The surface this binder covers centers on a helix of the target, where alanines and a leucine form a nonpolar patch bordered by charged side chains. It extends to a neighboring strand and the proline-rich N-terminal region. The target is a sporulation domain-containing protein from Thauera phenylacetica, and the binder is a 71-residue minibinder with two helices.

Target: MQAPPPAVPAQQAPAPVVEASLQPAPAAPPAPPRNERIYLQVGSFENPSEADNLKARLALSGIQASAQRAQLPDGRVVHRVRVGPFAKPEDMNPMRARLSDAGFNASVSRNQ

Starting binder: NEEEEEEETQAYLRFFRKIYLAHLAAMDAYFDKNGISKKERRRIKRKFKKRFVKMILKYLERKRAARAAQQ

Structure prediction before any mutation:
Amino acid sequence: MQAPPPAVPAQQAPAPVVEASLQPAPAAPPAPPRNERIYLQVGSFENPSEADNLKARLALSGIQASAQRAQLPDGRVVHRVRVGPFAKPEDMNPMRARLSDAGFNASVSRNQ
Amino acid sequence: NEEEEEEETQAYLRFFRKIYLAHLAAMDAYFDKNGISKKERRRIKRKFKKRFVKMILKYLERKRAARAAQQ
């Protein structure tokens, strides 16, 4: 990776391009109704950096995952890394296969 | 708010993925030209992926710290 002279910046993304392009994310499409949302949960972490690590690894595999903050009954805060939402279980099946092929384990979870 | 922060993070991740794939394509072209074995290609790509993920995390940590400083 570094042995051939690739045009890879050593330790950082090209800063000006990254900074300039970080503003204009397109709006997400409308989500299904809240009471019908299901997700594939790939991980749960107290440390948000670990959730970011998993999100980054998923993203490089072409899988968009988000972290959802939740407070447990004992007061601890966790960051759940989830793929979705999905309206129907059959909509999950292609993504479940992609996650498995990429080496990730996921469980079905409901909103919240 | 958390929803805006998450959307911004997703925009960064989509952008980083595009850059990552472009580098992989350039690496493959180099590997083909130089006859690099499949085993060596996997090793090089694995190391590159690990370094690229570390770079993404440093960037996300800087964004989080900058956001906290605005409070």

All structures and binding changes here are a computational model's predictions, not experimental observations. Each variant is made from, and compared with, the template, meaning the best design so far; its edits carry forward only if it replaces that template. Residues belong to the binder unless marked as the target's.

## Variant 1: R17→M/R51→V

R17, in helix 1, lies against target A59, L60 and G62, while R51, in helix 2, has no lasting contact. The predicted consequence of the pair is weakened binding. M17 retains only target A59, so poorer coverage of the patch is a likely cause, though the edits are not separated.

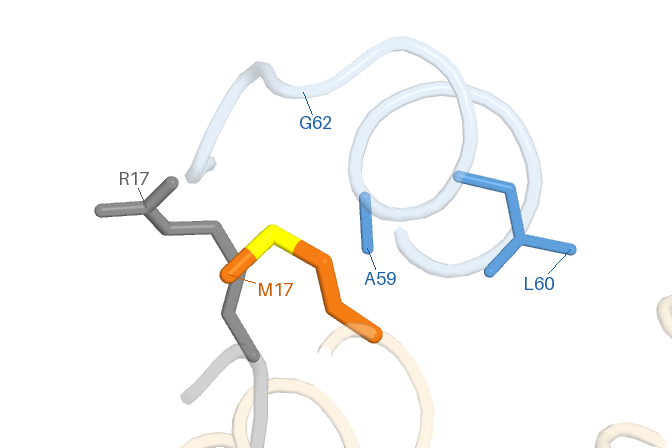
R17→M beside target A59, L60 and G62, with the old side chain gray, the new one orange and target residues blue. Here and below, any dashes link polar atoms that lie close in one sampled model; a bond that most other predictions lack is treated as absent in the text.

## Variant 2: R17→Y

The same arginine over target A59, L60 and G62 becomes tyrosine. With R17→Y, the binder may well bind more avidly, the model predicts, and this becomes the template. Y17 meets the same residues in a shifted pose. Its broad ring probably suits this shallow, nonpolar surface better than a flexible, charged chain.

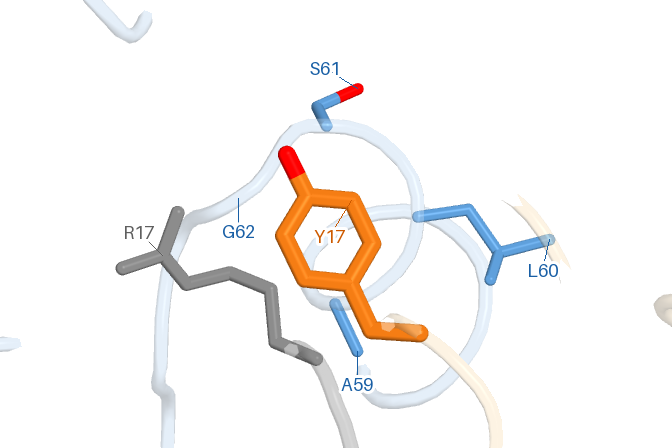
R17→Y beside target A59, L60, S61 and G62.

## Variant 3: H23→V

H23, in helix 1, makes no consistent contact with the target. H23→V is evaluated for its effect on binding, and the computed call is neutral. Valine finds no partner either, which may explain the indifference.

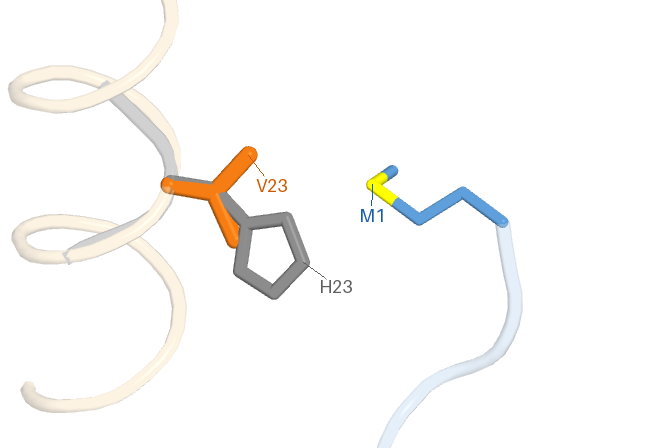
H23→V near target M1, with the old binder overlaid on the new pose.

## Variant 4: I44→L

I44, in helix 2, does not engage the target. Bearing I44→L, the binder is predicted to bind with roughly unchanged strength. Leucine also stays out of the interface, and exchanging these isomers presumably disturbs little.

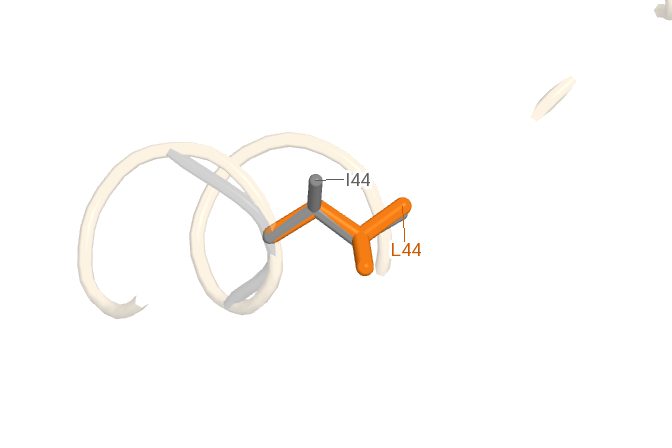
I44→L in overlaid poses, with no target residue near enough to draw.

## Variant 5: E8→D/F16→Y

Neither E8 nor F16, both in helix 1, holds a stable target contact in the template. Now, when it comes to this pair, modelled binding gets much worse. The new residues make none either, but the binder moves: E2 loses its salt bridge to target R69, and L13 leaves target A56. The harm seems indirect, perhaps involving aspartate's low helix propensity.

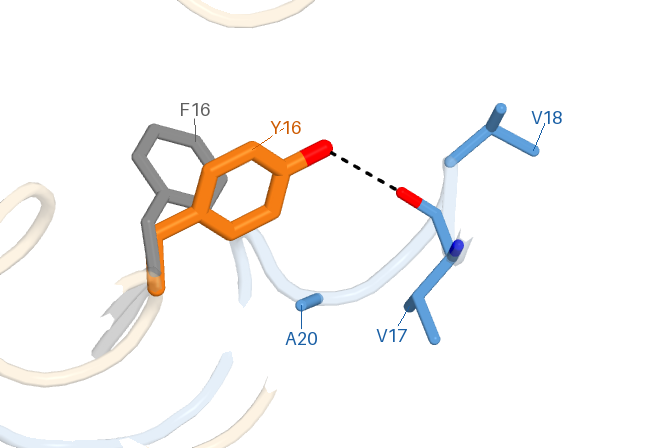
F16→Y in overlaid poses, near target V17, V18 and A20.

## Variant 6: L57→G

L57, in helix 2, rests on target D52 and N53. The predicted consequence of removing its side chain is preserved binding. Glycine gives up these contacts, while Y12 reaches target P16 and H23 hydrogen-bonds to the backbone of target A7. These gains may offset the loss, or the leucine may contribute little.

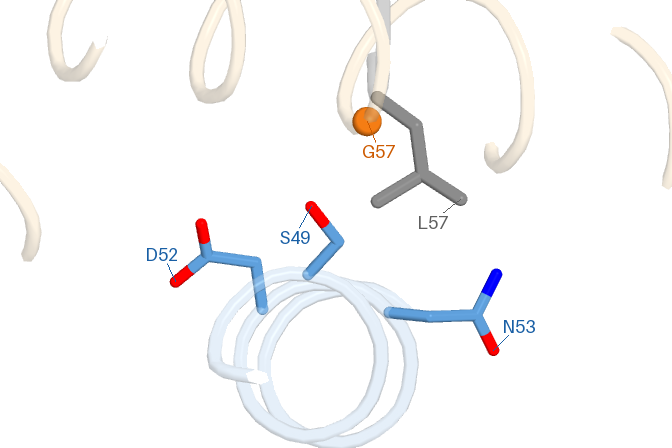
L57→G beside target S49, D52 and N53.

## Variant 7: K50→E/Y59→F

K50 and Y59, in helix 2, both lack regular partners on the target. With K50→E/Y59→F, the binder is expected to bind more avidly, and both edits enter the template. E50 forms a salt bridge with target R57, while F59 remains unengaged. Reversing the charge near that arginine is a plausible explanation, but neither edit is tested alone.

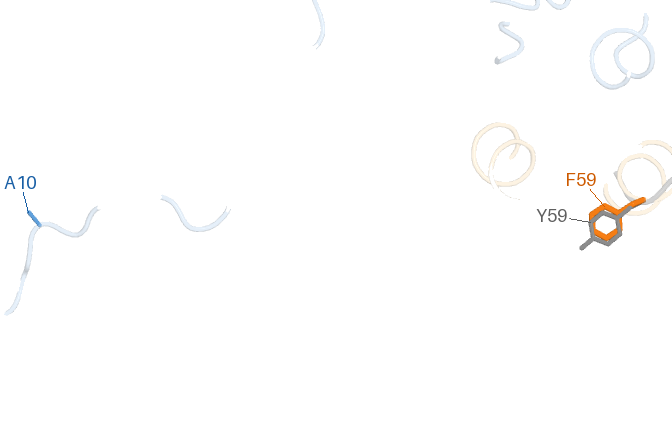
Y59→F near target A10.

## Variant 8: E6→Y/Y20→H

In helix 1, E6 forms a salt bridge with target K55, lies along target S66 and A67, and hydrogen-bonds to the latter's backbone. Y20 leans on target L60. The computed call on this pair is strongly unfavorable. The model cannot place the binder reliably, so no new contacts can be read; disturbing a polar anchor and a nonpolar contact together may be too much.

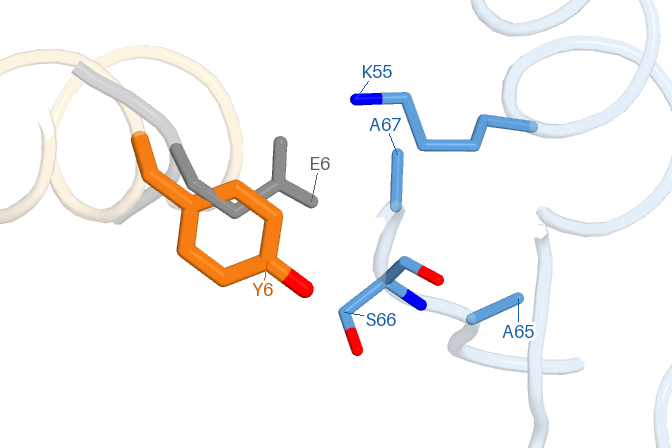
E6→Y laid onto the template's pose, beside target K55, A65, S66 and A67.

## Variant 9: Q10→Y/L60→N

Q10, in helix 1, touches and hydrogen-bonds to target Q64; the binder's L60, in helix 2, sits against target D52. Bearing both edits, the binder is predicted to bind far less strongly. Y10 keeps the glutamine's contacts, but N60 only grazes target D52, and R14 loses its hydrogen bond to target Q64. Either loss could contribute.

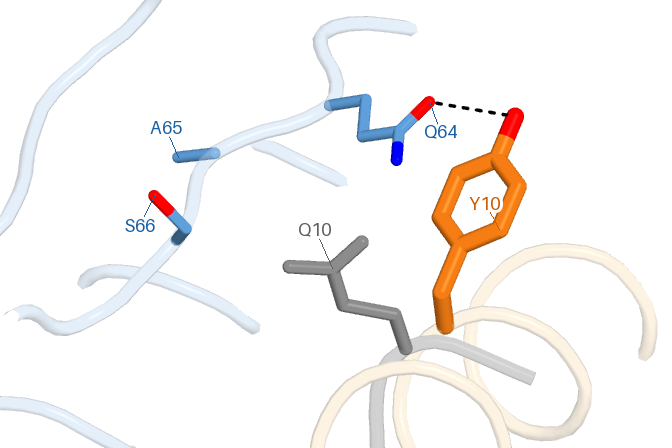
Q10→Y beside target Q64, A65 and S66.

## Variant 10: K49→R

K49, in helix 2, lies across target L60. When it comes to K49→R, predicted binding stays about where it was. Arginine keeps that contact and adds hydrogen bonds to target S61 and the backbone of target R57 and L60. Such bonds must compete with water, which may be why they bring no clear gain.

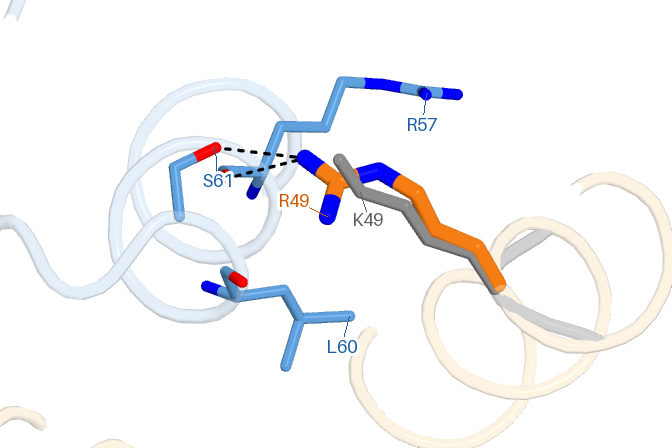
K49→R in overlaid poses, beside target R57, L60 and S61.

## Variant 11: E6→V

This edit changes only E6, helix 1's link to target K55, S66 and A67. The modelled consequence is weakened binding. Valine holds none of these contacts, E2 loses its bridge to target R69, and L13 leaves target K55 and A56. Q10 gains a hydrogen bond to the backbone of target A65 and F15 meets target L22, apparently too little to replace the acidic anchor.

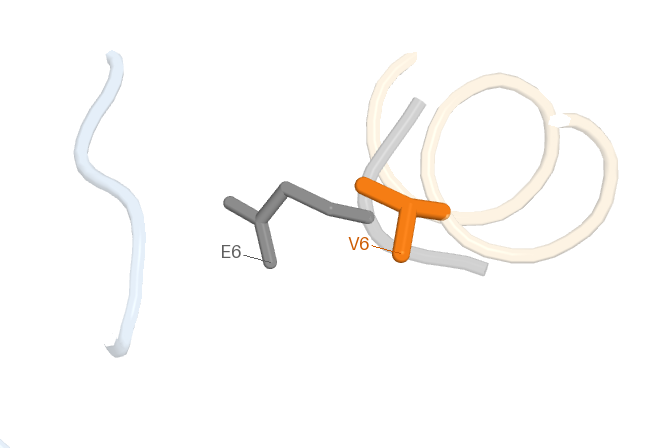
E6→V in overlaid poses, with no target residue near enough to draw.

## Variant 12: E6→F/L13→F

E6, paired with target K55, changes along with L13, which sits two turns further on against target K55 and A56. With two phenylalanines, the binder may well bind far less avidly, by the model's prediction. F6 keeps only target S66, while F13 adds target A59. The links from E2 to target R69 and R14 to target Q64 disappear. Extra nonpolar contact seems a poor substitute for these polar interactions.

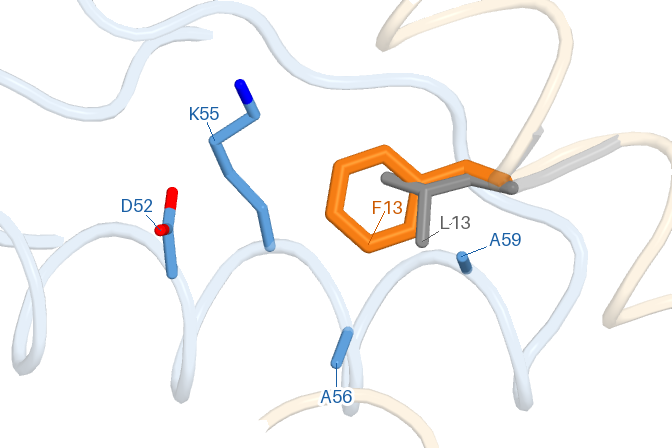
L13→F in overlaid poses, beside target D52, K55, A56 and A59.

## Variant 13: E6→D/L57→I

E6 bridges to target K55 from helix 1, and L57 covers target D52 and N53 from helix 2. The pair is evaluated, and the predicted effect on binding is neutral. I57 keeps the leucine's contacts. D6 disengages, but neighboring E5 takes over the salt bridge to target K55 and the contact with target S66. This suggests that having an acid there matters more than which position supplies it.

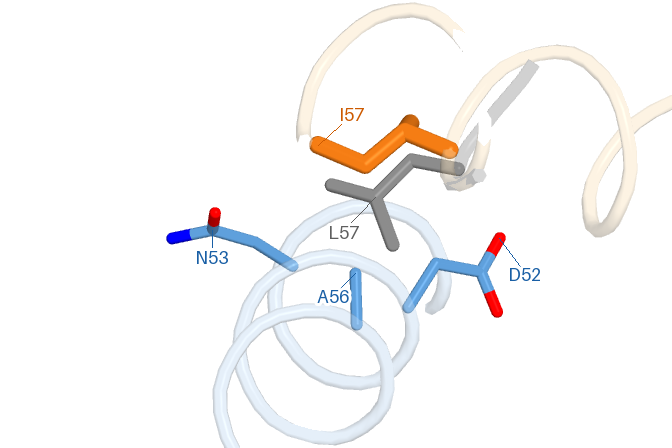
L57→I in overlaid poses, beside target D52, N53 and A56.

## Variant 14: K18→R

K18, in helix 1, has no persistent target contact. Bearing K18→R, the binder is expected to bind about as strongly as before. Arginine keeps the charge and likewise finds no partner, so the interface probably feels little difference.

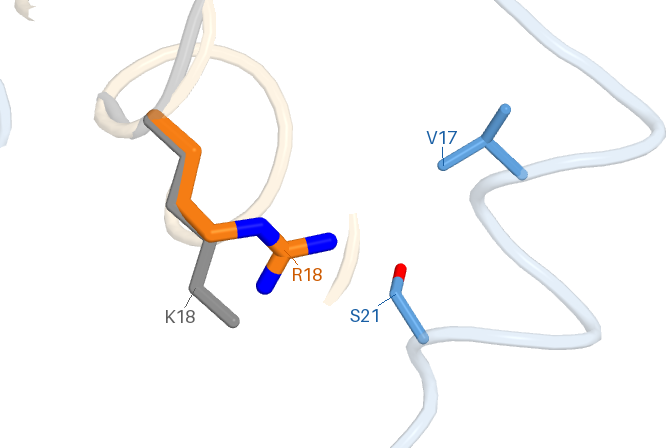
K18→R in overlaid poses, near target V17 and S21.

## Variant 15: L60→R/R64→N

Both helix 2 residues meet target D52, the binder's L60 by packing and R64 through a salt bridge. When it comes to this pair, computed binding gets worse. R60 now packs and pairs with target D52, which N64 scarcely reaches. In helix 1, E6 loses its backbone hydrogen bond, Q10 switches its bond from target Q64 to target A65, and L13 leaves target A56. Relocating the bridge may seat the binder less well.

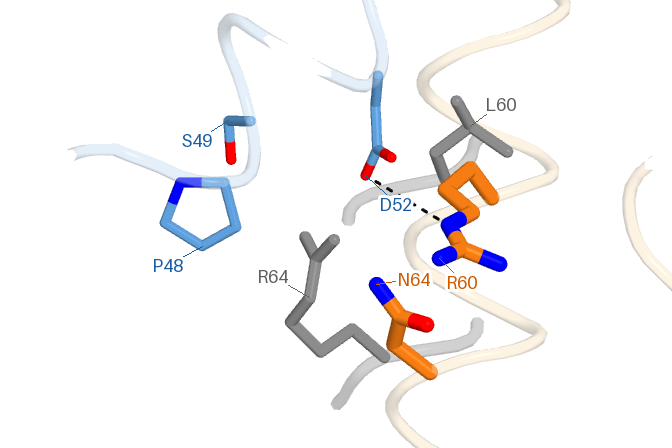
L60→R/R64→N beside target P48, S49 and D52.

## Variant 16: Y17→M/R64→L

Y17, in helix 1, covers target A59, L60 and G62, and R64, in helix 2, pairs with target D52. The predicted consequence is greatly weakened binding. M17 only brushes the patch, and L64 loses hold of the target. Both changes echo earlier setbacks at these positions, though their shares cannot be separated.

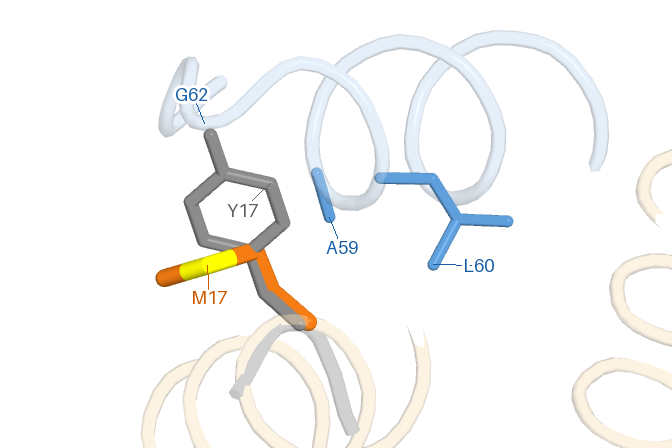
Y17→M in overlaid poses, beside target A59, L60 and G62.

## Variant 17: T9→N/L57→V

T9, in helix 1, just reaches target K55; L57, in helix 2, lies on target D52 and N53. With both edits, the binder is predicted to bind more avidly, and it becomes the template. N9 and V57 keep much the same contacts, while E61 now touches and hydrogen-bonds to target S49, and L13 leaves target A56. The smaller valine may let helix 2 settle differently, but N9 could also contribute.

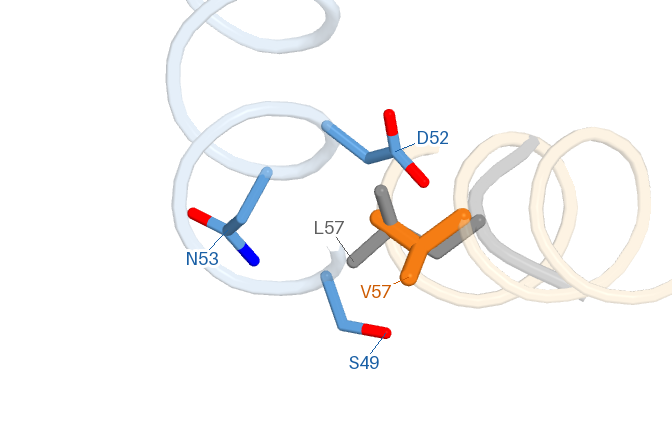
L57→V in overlaid poses, beside target S49, D52 and N53.

## Variant 18: R51→K

R51, in helix 2, has no regular target partner. R51→K is evaluated, and the computed call is neutral. Lysine has no partner either, and a new hydrogen bond from R64 to target S49 apparently adds little.

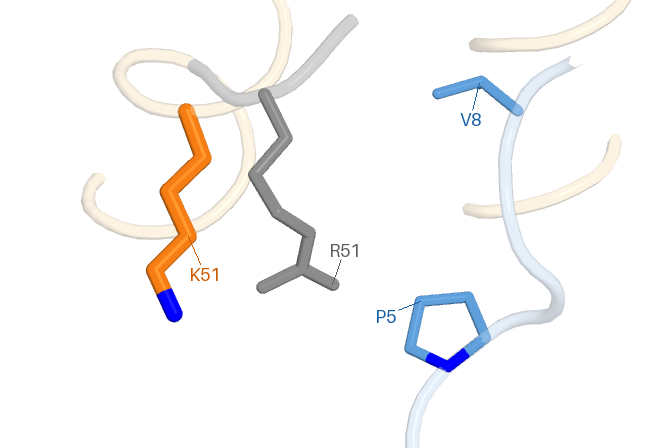
R51→K near target P5 and V8.

## Variant 19: R14→E/V53→S

R14, in helix 1, hydrogen-bonds to target Q64, and V53, in helix 2, presses against target R57. Bearing both edits, the binder is predicted to bind far less strongly. E14 loses the bond, and S53 merely skims target A56, R57 and L60. Y17 also leaves target A59, and E50 loses its bridge to target R57. Loosening both helices at once probably explains the large drop.

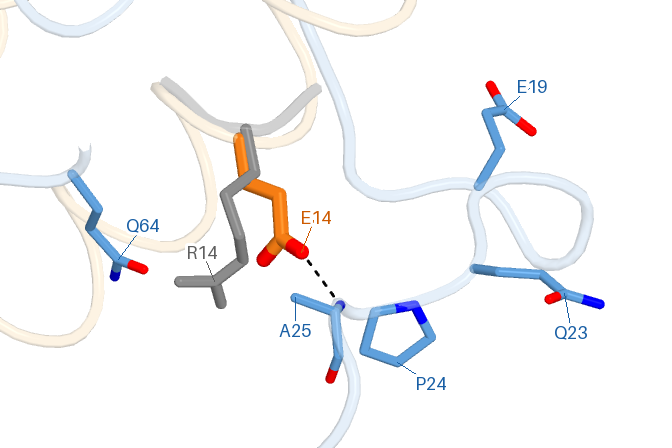
R14→E near target E19, Q23, P24, A25 and Q64.

## What the target wants

The best design is variant 17, which carries T9→N/R17→Y/K50→E/L57→V/Y59→F and is predicted to bind far better than the starting binder.

Final binder: NEEEEEEENQAYLRFFYKIYLAHLAAMDAYFDKNGISKKERRRIKRKFKERFVKMIVKFLERKRAARAAQQ

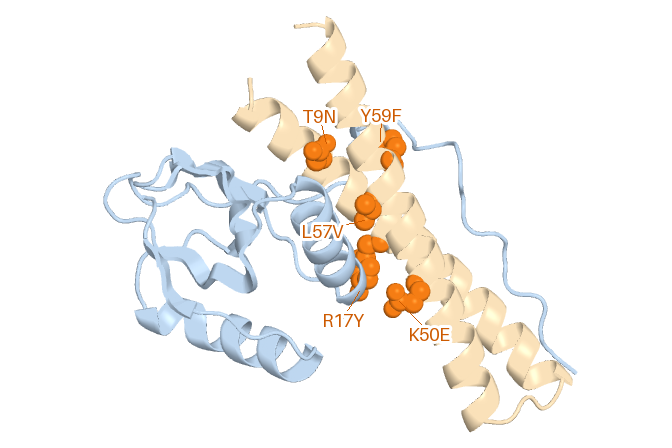
The final complex, with the target pale blue, the binder pale orange and side chains that differ from the start as orange spheres.

The predictions favor nonpolar cover over target A56, A59 and L60, supplied by binder L13, Y17, Y20, F52 and I56, with V53 alongside on target R57. Tyrosine at position 17 is the only improvement traced to a single edit.

Around this center, they favor complementary charges: E6 or a neighboring acid for target K55, E2 for target R69, E50 for target R57, and R64, supported by the binder's L60, for target D52. Polar side chains complete the rim, with Q10 and R14 hydrogen-bonding to target Q64 and E61 to target S49. Much of this evidence comes from paired edits, so individual roles remain inferences.

Binder positions 18, 23, 44, 49 and 57 tolerate the replacements tried. The predictions argue against a nonpolar or aromatic residue at 6 and, less directly, against methionine at 17, small polar residues at 53 or 60, and losing the arginine at 14 or 64. They also counsel care outside the interface, since E8→D/F16→Y sharply lowers predicted binding from positions with no stable contact of their own.